Biochemist: The target is the BAG domain of BAG family molecular chaperone regulator 1A from Schizosaccharomyces pombe.

Target sequence: EIKAIDQYVDKELSPMYDNYVNKPSNDPKQKNKQKLMISELLLQQLLKLDGVDVLGSEKLRFERKQLVSKIQKMLDHVDQTS

Starting minibinder: LEPIADALEEVIKHLPPDLAFVAEQLRAIIDEIRGDKGITRDEVIRRLGLIARYARVMSELHEEDEEERRNN

Predicted complex (target, then binder):
């Protein structure tokens, strides 16, 4: 499940994130909506990861932590671009 | 931590149906507290903060959708 979230982030959310950061809309309402859309999806993934049971596996715990950190950095950049 | 779980139960009761994901996340925290799974106070606060950010984003998206309908 952690790998599925990571793959979703890389394939779907990362392009949305890059587009918002690099090519924001000139319309302030459209720009804000882009920000809100990517923020919603990133936060949803972080919340899903908080619920993942790692079953005492140190490897799974490490993988979850790395993905959480990755997504948090993306969110921080989104907030800074506002 | 039990008073926090009690308060979260109350919050869930008042959440509208379109925030079902928020309710689900709050329930997960309650279950960890009541199951004595070693969740710390700091972890609870961190997770609540994240849930609050998500709920705020959802509320702002709703406002954007309403404004667009008015203009159309």
């Amino acid at each position: 499940e952690i790998k599925a979230i990571d793959q979703y982030v890389d394939k779907e959310l990362s392009p949305m994130y890059d587009n918002y950061v690099n090519k924001p809309s000139n319309d302030p309402k459209q720009k804000n909506k882009q920000k809100l859309m990517i923020s919603e999806l990133l936060l949803q993934q972080l919340l899903k990861l908080d619920g993942v049971d790692v079953l005492g596996s140190e490897k799974l715990r490490f993988e979850r932590k790395q993905l959480v950190s990755k997504i948090q950095k993306m969110l921080d950049h989104v907030d800074q671009t506002s | 931590l039990e008073p926090i779980a009690d308060a979260l139960e109350e919050v869930i009761k008042h959440l509208p149906p379109d925030l079902a994901f928020v309710a689900e996340q709050l329930r997960a925290i309650i279950d960890e507290i009541r199951g004595d799974k070693g969740i710390t106070r700091d972890e609870v606060i961190r997770r609540l903060g994240l849930i609050a950010r998500y709920a705020r984003v959802m509320s702002e998206l709703h406002e954007e959708d309403e404004e667009e309908r008015r203009n159309n």

Structural biologist: All structures and binding effects discussed here are computed predictions, not laboratory measurements.

Biochemist: How does the binder fare with F21Y+L50M+E60V?

Structural biologist: It scores below the start, which remains the running best. Originally, binder Phe21 rests against target Gln44, Leu47 and Lys48, binder Leu50 against target Leu43, Leu46 and Leu47, and binder Glu60 against target Leu36. The substitutions may disturb this largely hydrophobic packing, but the variant has no reliable pose to show how.

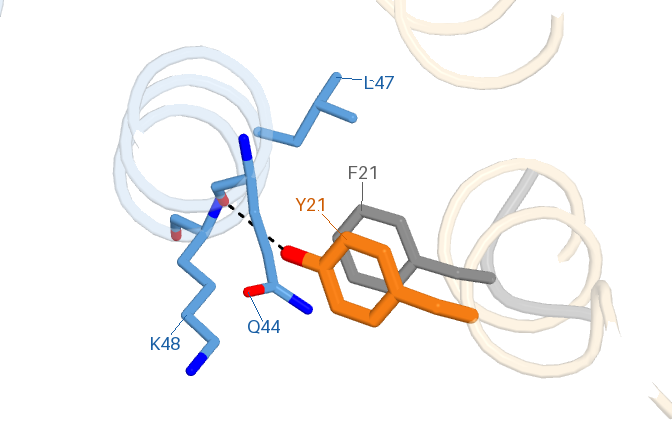
F21Y beside target Gln44, Leu47 and Lys48, with the old side chain gray, the new one orange and target residues blue. Here and below, any dashes link polar atoms that lie close in one sampled model; the description keeps to bonds found in a majority of the models.

Biochemist: What about D31E+H62R?

Structural biologist: The pair is predicted to be tolerated, without advantage, so the start stays. Neither position holds a steady target contact before or after.

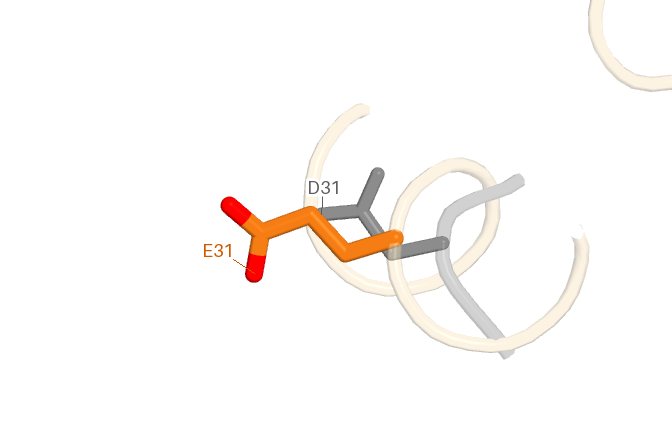
D31E, with no target residue close enough to draw.

Biochemist: And D6E+R34K+E60K?

Structural biologist: It scores about level with the start and is not kept. Binder positions 6 and 34 stay off the interface. Lys60 leans on the target's Leu36 as glutamate did, suggesting that this contact depends on side-chain carbons more than charge.

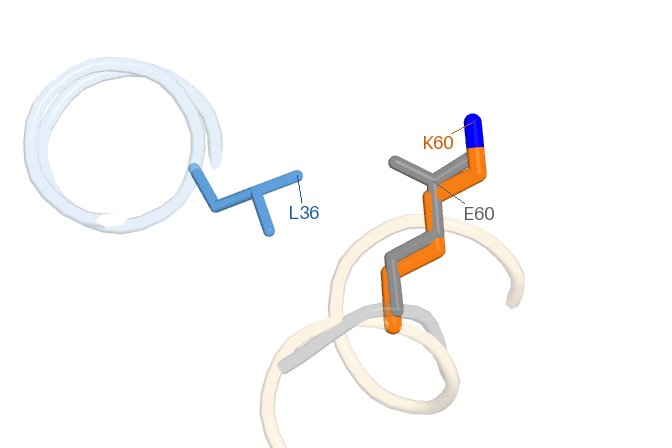
E60K beside target Leu36.

Biochemist: What does Q25I+L50F+Y54R do?

Structural biologist: It is predicted to impair binding severely. In the start, binder Gln25 and Leu50 both meet target Leu47, while binder Tyr54 spans target Glu40, Leu43, Gln44 and Leu47. A charged arginine may suit those leucines poorly, but the new placement is uncertain and no substitution is isolated.

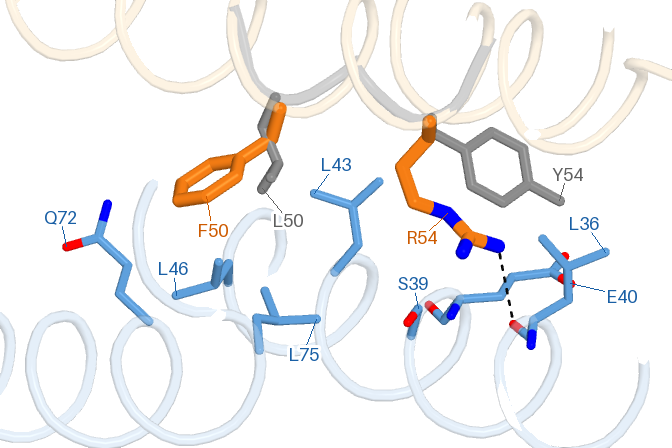
Y54R and L50F near target Glu40, Leu43 and Leu46, with the old binder laid onto the new pose.

Biochemist: How does L50F+M58R+E60Y compare?

Structural biologist: It comes out behind the start in the prediction. The replaced side chains lay against the target's leucines and, for binder Met58, against target Glu40. Bulkier ones might crowd that surface, though without a dependable pose this is conjecture.

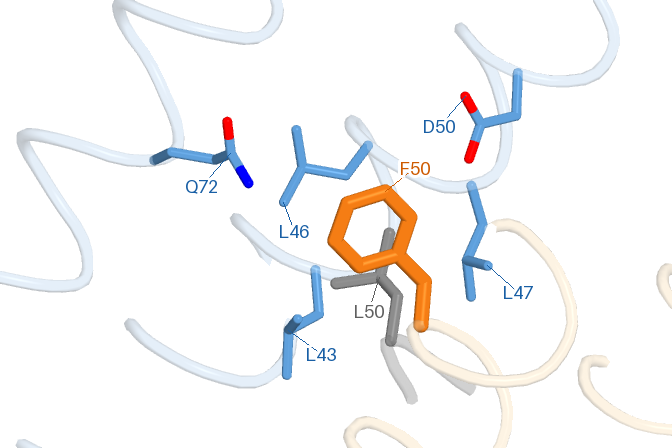
L50F with target Leu43, Leu46, Leu47, Asp50 and Gln72.

Biochemist: And R47Y+R53L+V57R?

Structural biologist: That scores far below the start. Binder Arg47 originally touches target Asp50, binder Arg53 forms a salt bridge with target Asp79, and binder Val57 nestles among target Leu36, Ser39, Glu40 and Leu43. Leucine cannot make that bridge, and arginine may be too large for valine's place, but the variant cannot be positioned with confidence.

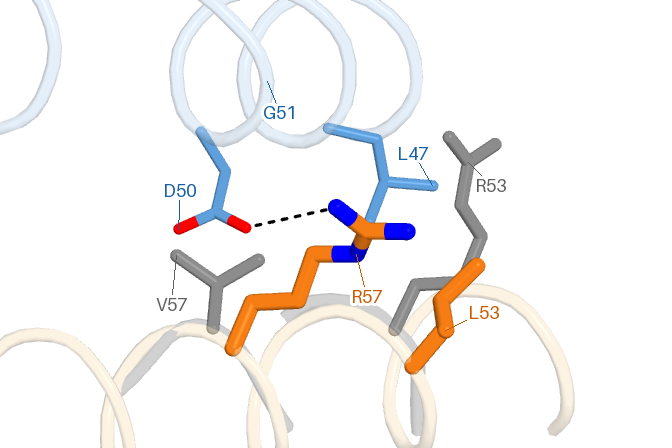
V57R and R53L near target Leu47, Asp50 and Gly51, with the old binder overlaid on the new pose.

Biochemist: What happens with M58S+E60Q+E64I?

Structural biologist: It is predicted to improve binding and becomes the running best. Along the binder's third helix, Ser58 hydrogen-bonds to target Glu40, where methionine only packed, and Gln60 keeps the contact with target Leu36. Binder position 64 trades a hydrogen bond to target Asn32 for packing against target Lys33. Binder Ile51 and Leu61 also pick up target Leu47 and Met37, respectively, but they do so with D31E+H62R too, without benefit. No single substitution can take the credit.

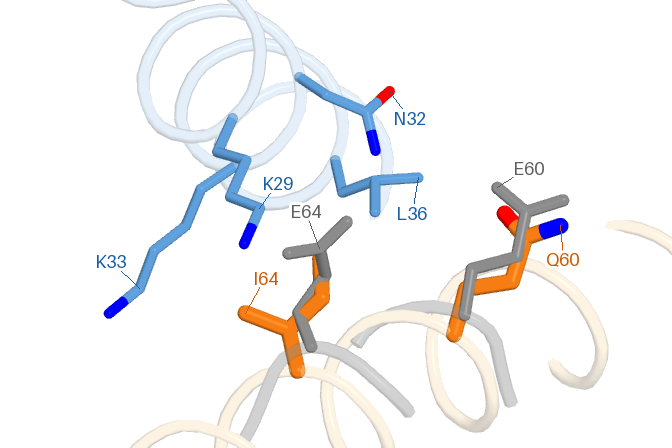
E64I and E60Q with target Lys29, Asn32, Lys33 and Leu36.

Biochemist: What does D18H+D65L do on that background?

Structural biologist: The variant comes out ahead in the prediction, and both substitutions carry forward. Binder position 18, in a loop, has no steady contact, and position 65 by now only grazes target Lys33, as either residue. Binder Ser58 and Glu68 gain packing against target Glu40 and Lys33, respectively, while binder Leu61 leaves that glutamate. The effect may be indirect.

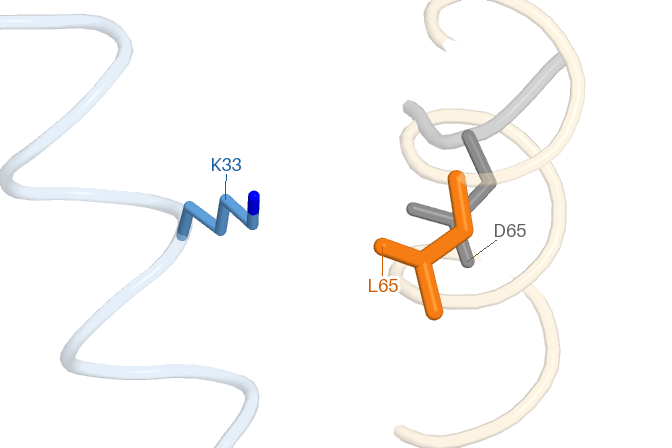
D65L beside target Lys33.

Biochemist: How about S58I+N71Q+N72Q?

Structural biologist: It is predicted to be tolerated, leaving the running best unchanged. Binder Ile58 still lies against target Glu40 but loses the hydrogen bond, while binder Tyr54 gains one to that glutamate, perhaps compensating. The binder's last two residues stay off the interface.

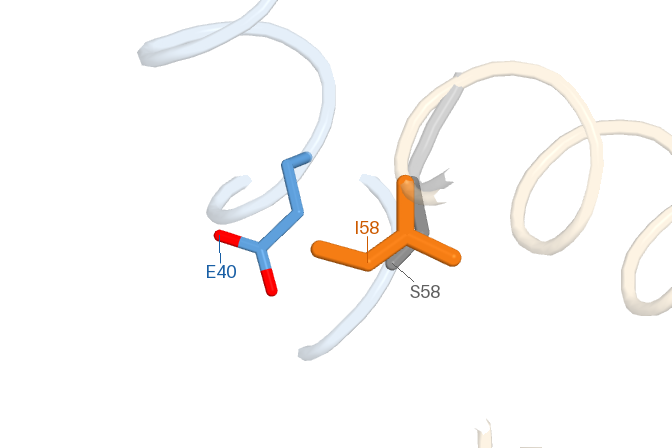
S58I beside target Glu40.

Biochemist: And F21N+Q25F+E68W?

Structural biologist: This is predicted to be very damaging. Binder Asn21 merely brushes target Gln44, giving up the ring's broad packing, and binder Trp68 loses glutamate's salt bridge to target Lys33. Binder Phe25 retains the contact with target Leu47, but binder Ser58 parts from target Glu40. Any of these losses could contribute.

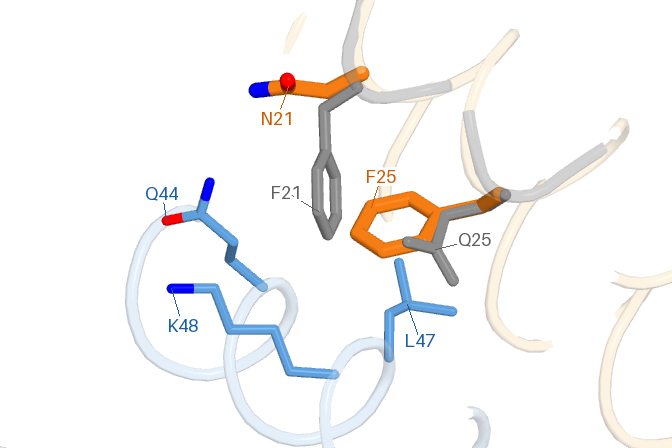
F21N and Q25F with target Gln44, Leu47 and Lys48.

Biochemist: Where does Q25F+R46N+I51F land?

Structural biologist: It scores far below the running best. Binder Asn46 loses arginine's salt bridge to target Asp50, binder Phe51 loses isoleucine's contact with target Leu47, and binder Ser58 again releases target Glu40. Target Asp50 gains packing from binder Phe25 and a bridge from binder Arg47, apparently too little to compensate.

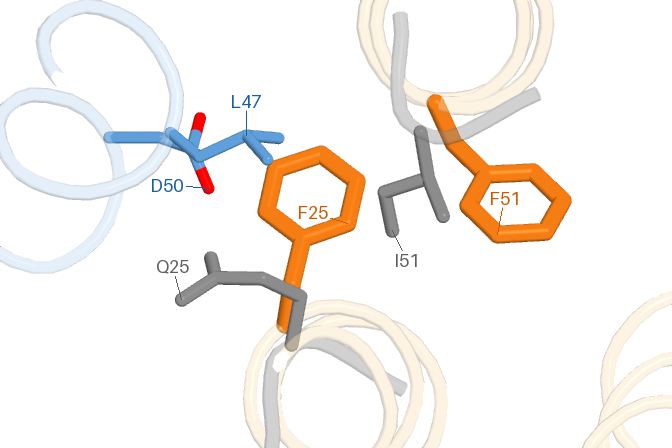
Q25F and I51F with target Leu47 and Asp50.

Biochemist: What of Q25Y+L50K+Y54N?

Structural biologist: The prediction puts it far behind. Binder Lys50 abandons target Leu46 and Leu47 for a salt bridge with target Asp50, and binder Asn54 no longer reaches target Glu40 or Gln44. Binder Tyr25 meets target Leu47 and Lys48, but binder Phe21 loses both, and the bridge to target Asp79 disappears. A new charge pair seems a poor exchange for all that.

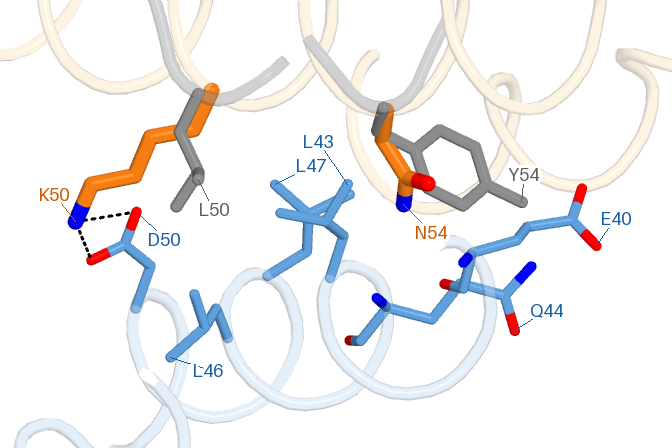
Y54N and L50K with target Glu40, Leu43, Gln44, Leu46, Leu47 and Asp50.

Biochemist: And S58M+H62K+L65E?

Structural biologist: It is predicted to impair binding. Binder Met58 touches target Glu40 without serine's hydrogen bond, while binder Lys62 and Glu65 make no steady contact. Packing also lapses between binder Val57 and target Leu43, and between binder Glu68 and target Lys33. The tolerated Ile58 variant lacks serine's bond too, so that loss alone is a doubtful explanation.

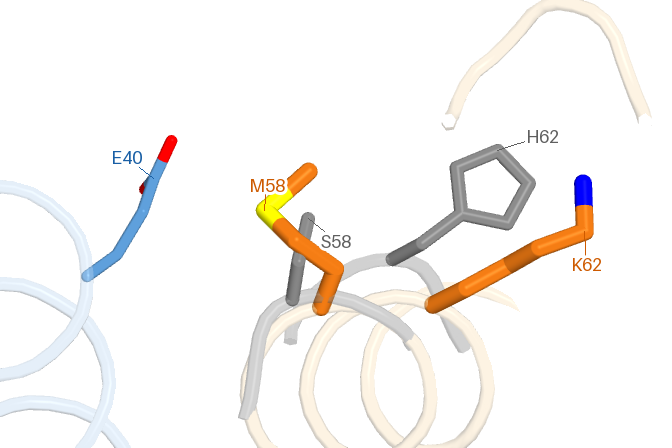
S58M and H62K with target Glu40.

Biochemist: How does L1M+G49E+A52L fare?

Structural biologist: It scores above the running best and replaces it. None of these positions steadily touches the target before or after, so contacts do not explain the gain. Replacing glycine might stabilize the binder's third helix, but that is an inference.

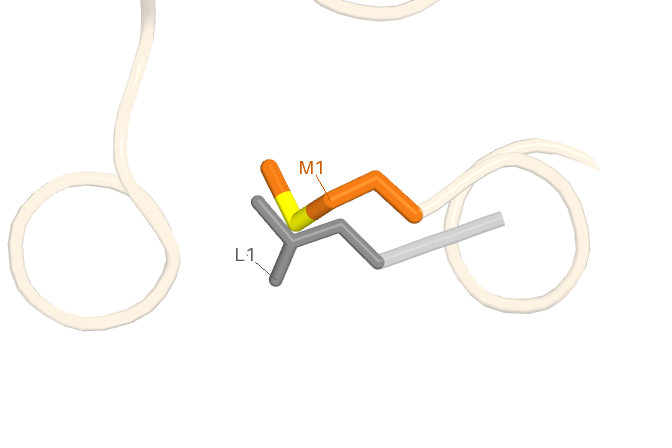
L1M, with no target residue near enough to show.

Biochemist: What about A20P+D42A+S59N?

Structural biologist: It comes out slightly behind in the prediction. Old and new residues alike lack steady target contacts, leaving the small drop unexplained.

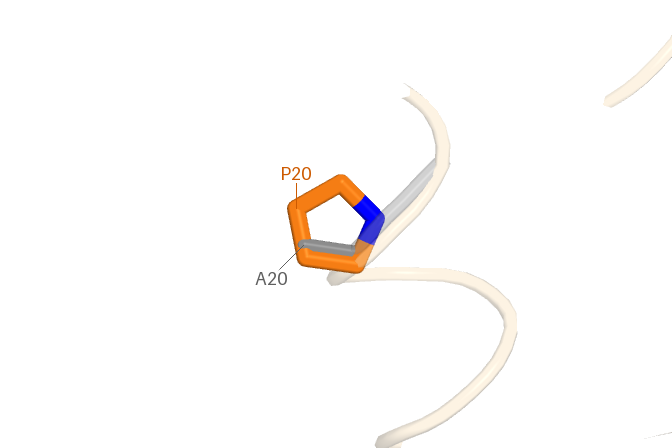
A20P, with no target residue within drawing range.

Biochemist: And L8A+E24Q+S59N?

Structural biologist: Predicted binding is about unchanged, and the running best stands. These positions remain outside the interface. Binder Ile64 slips off target Lys33 at no evident cost.

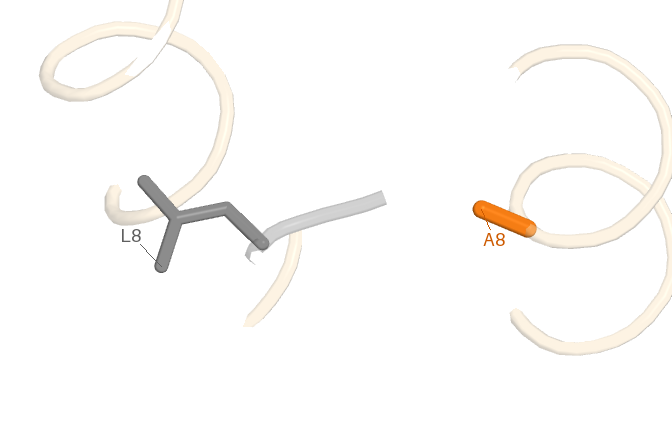
L8A, with the old binder laid onto the new pose and no target residue close enough to draw.

Biochemist: What does G35N+Q60E do?

Structural biologist: It scores about the same and is not adopted. Binder position 35 has no steady contact, and position 60 meets target Leu36 either way, suggesting that E60Q contributed little earlier. Binder Arg47 loses its packing against target Asp50.

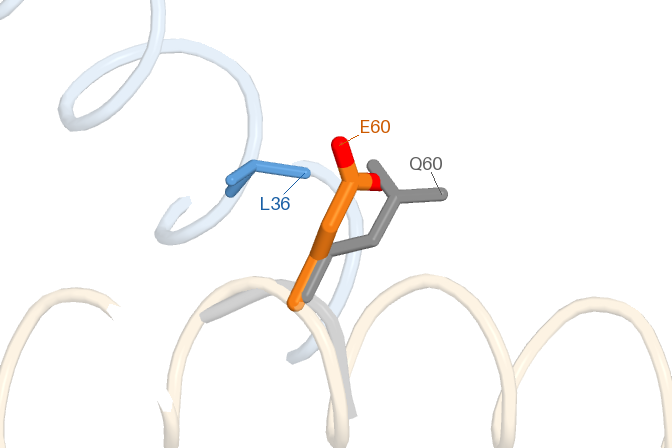
Q60E beside target Leu36.

Biochemist: Which design ranks highest overall?

Structural biologist: The one combining M58S+E60Q+E64I, D18H+D65L and L1M+G49E+A52L. It scores far above the start, with a confidently predicted interface.

Final sequence: MEPIADALEEVIKHLPPHLAFVAEQLRAIIDEIRGDKGITRDEVIRRLELILRYARVSSQLHEILEEERRNN

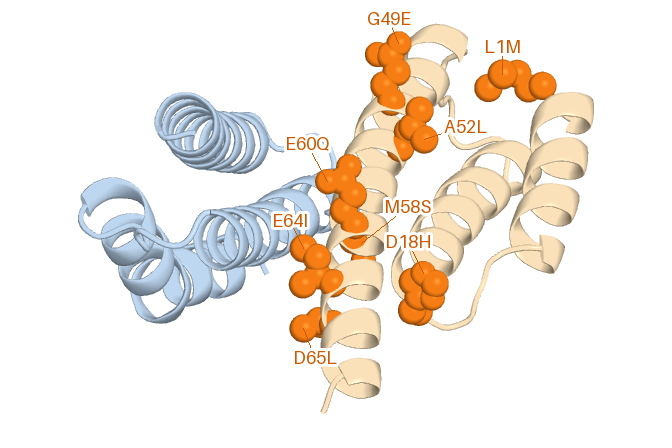
The final complex, with the target pale blue, the binder pale orange and side chains that differ from the start as orange spheres.

Biochemist: So what does this target want from a binder?

Structural biologist: The predictions favor hydrophobic cover for target Leu36, Leu43, Leu46 and Leu47, supplied by the binder's aromatic Phe21 and Tyr54 and aliphatic Leu50, Ile51, Val57 and Leu61. Around that core they favor complementary charges: binder Arg46 with target Asp50, binder Arg53 with target Asp79, and binder Glu68 with target Lys33.

There is more freedom at binder position 58, where serine or isoleucine suits target Glu40, and at position 60, which accepts glutamate, glutamine or lysine. Nonpolar residues at binder positions 64 and 65 accompany predicted gains, as do some substitutions away from the interface.

The predictions argue against putting charged or small polar side chains in the core, enlarging binder Leu50 or Ile51 to phenylalanine, or removing the salt bridges. Because the substitutions come in groups, each of these preferences remains an inference.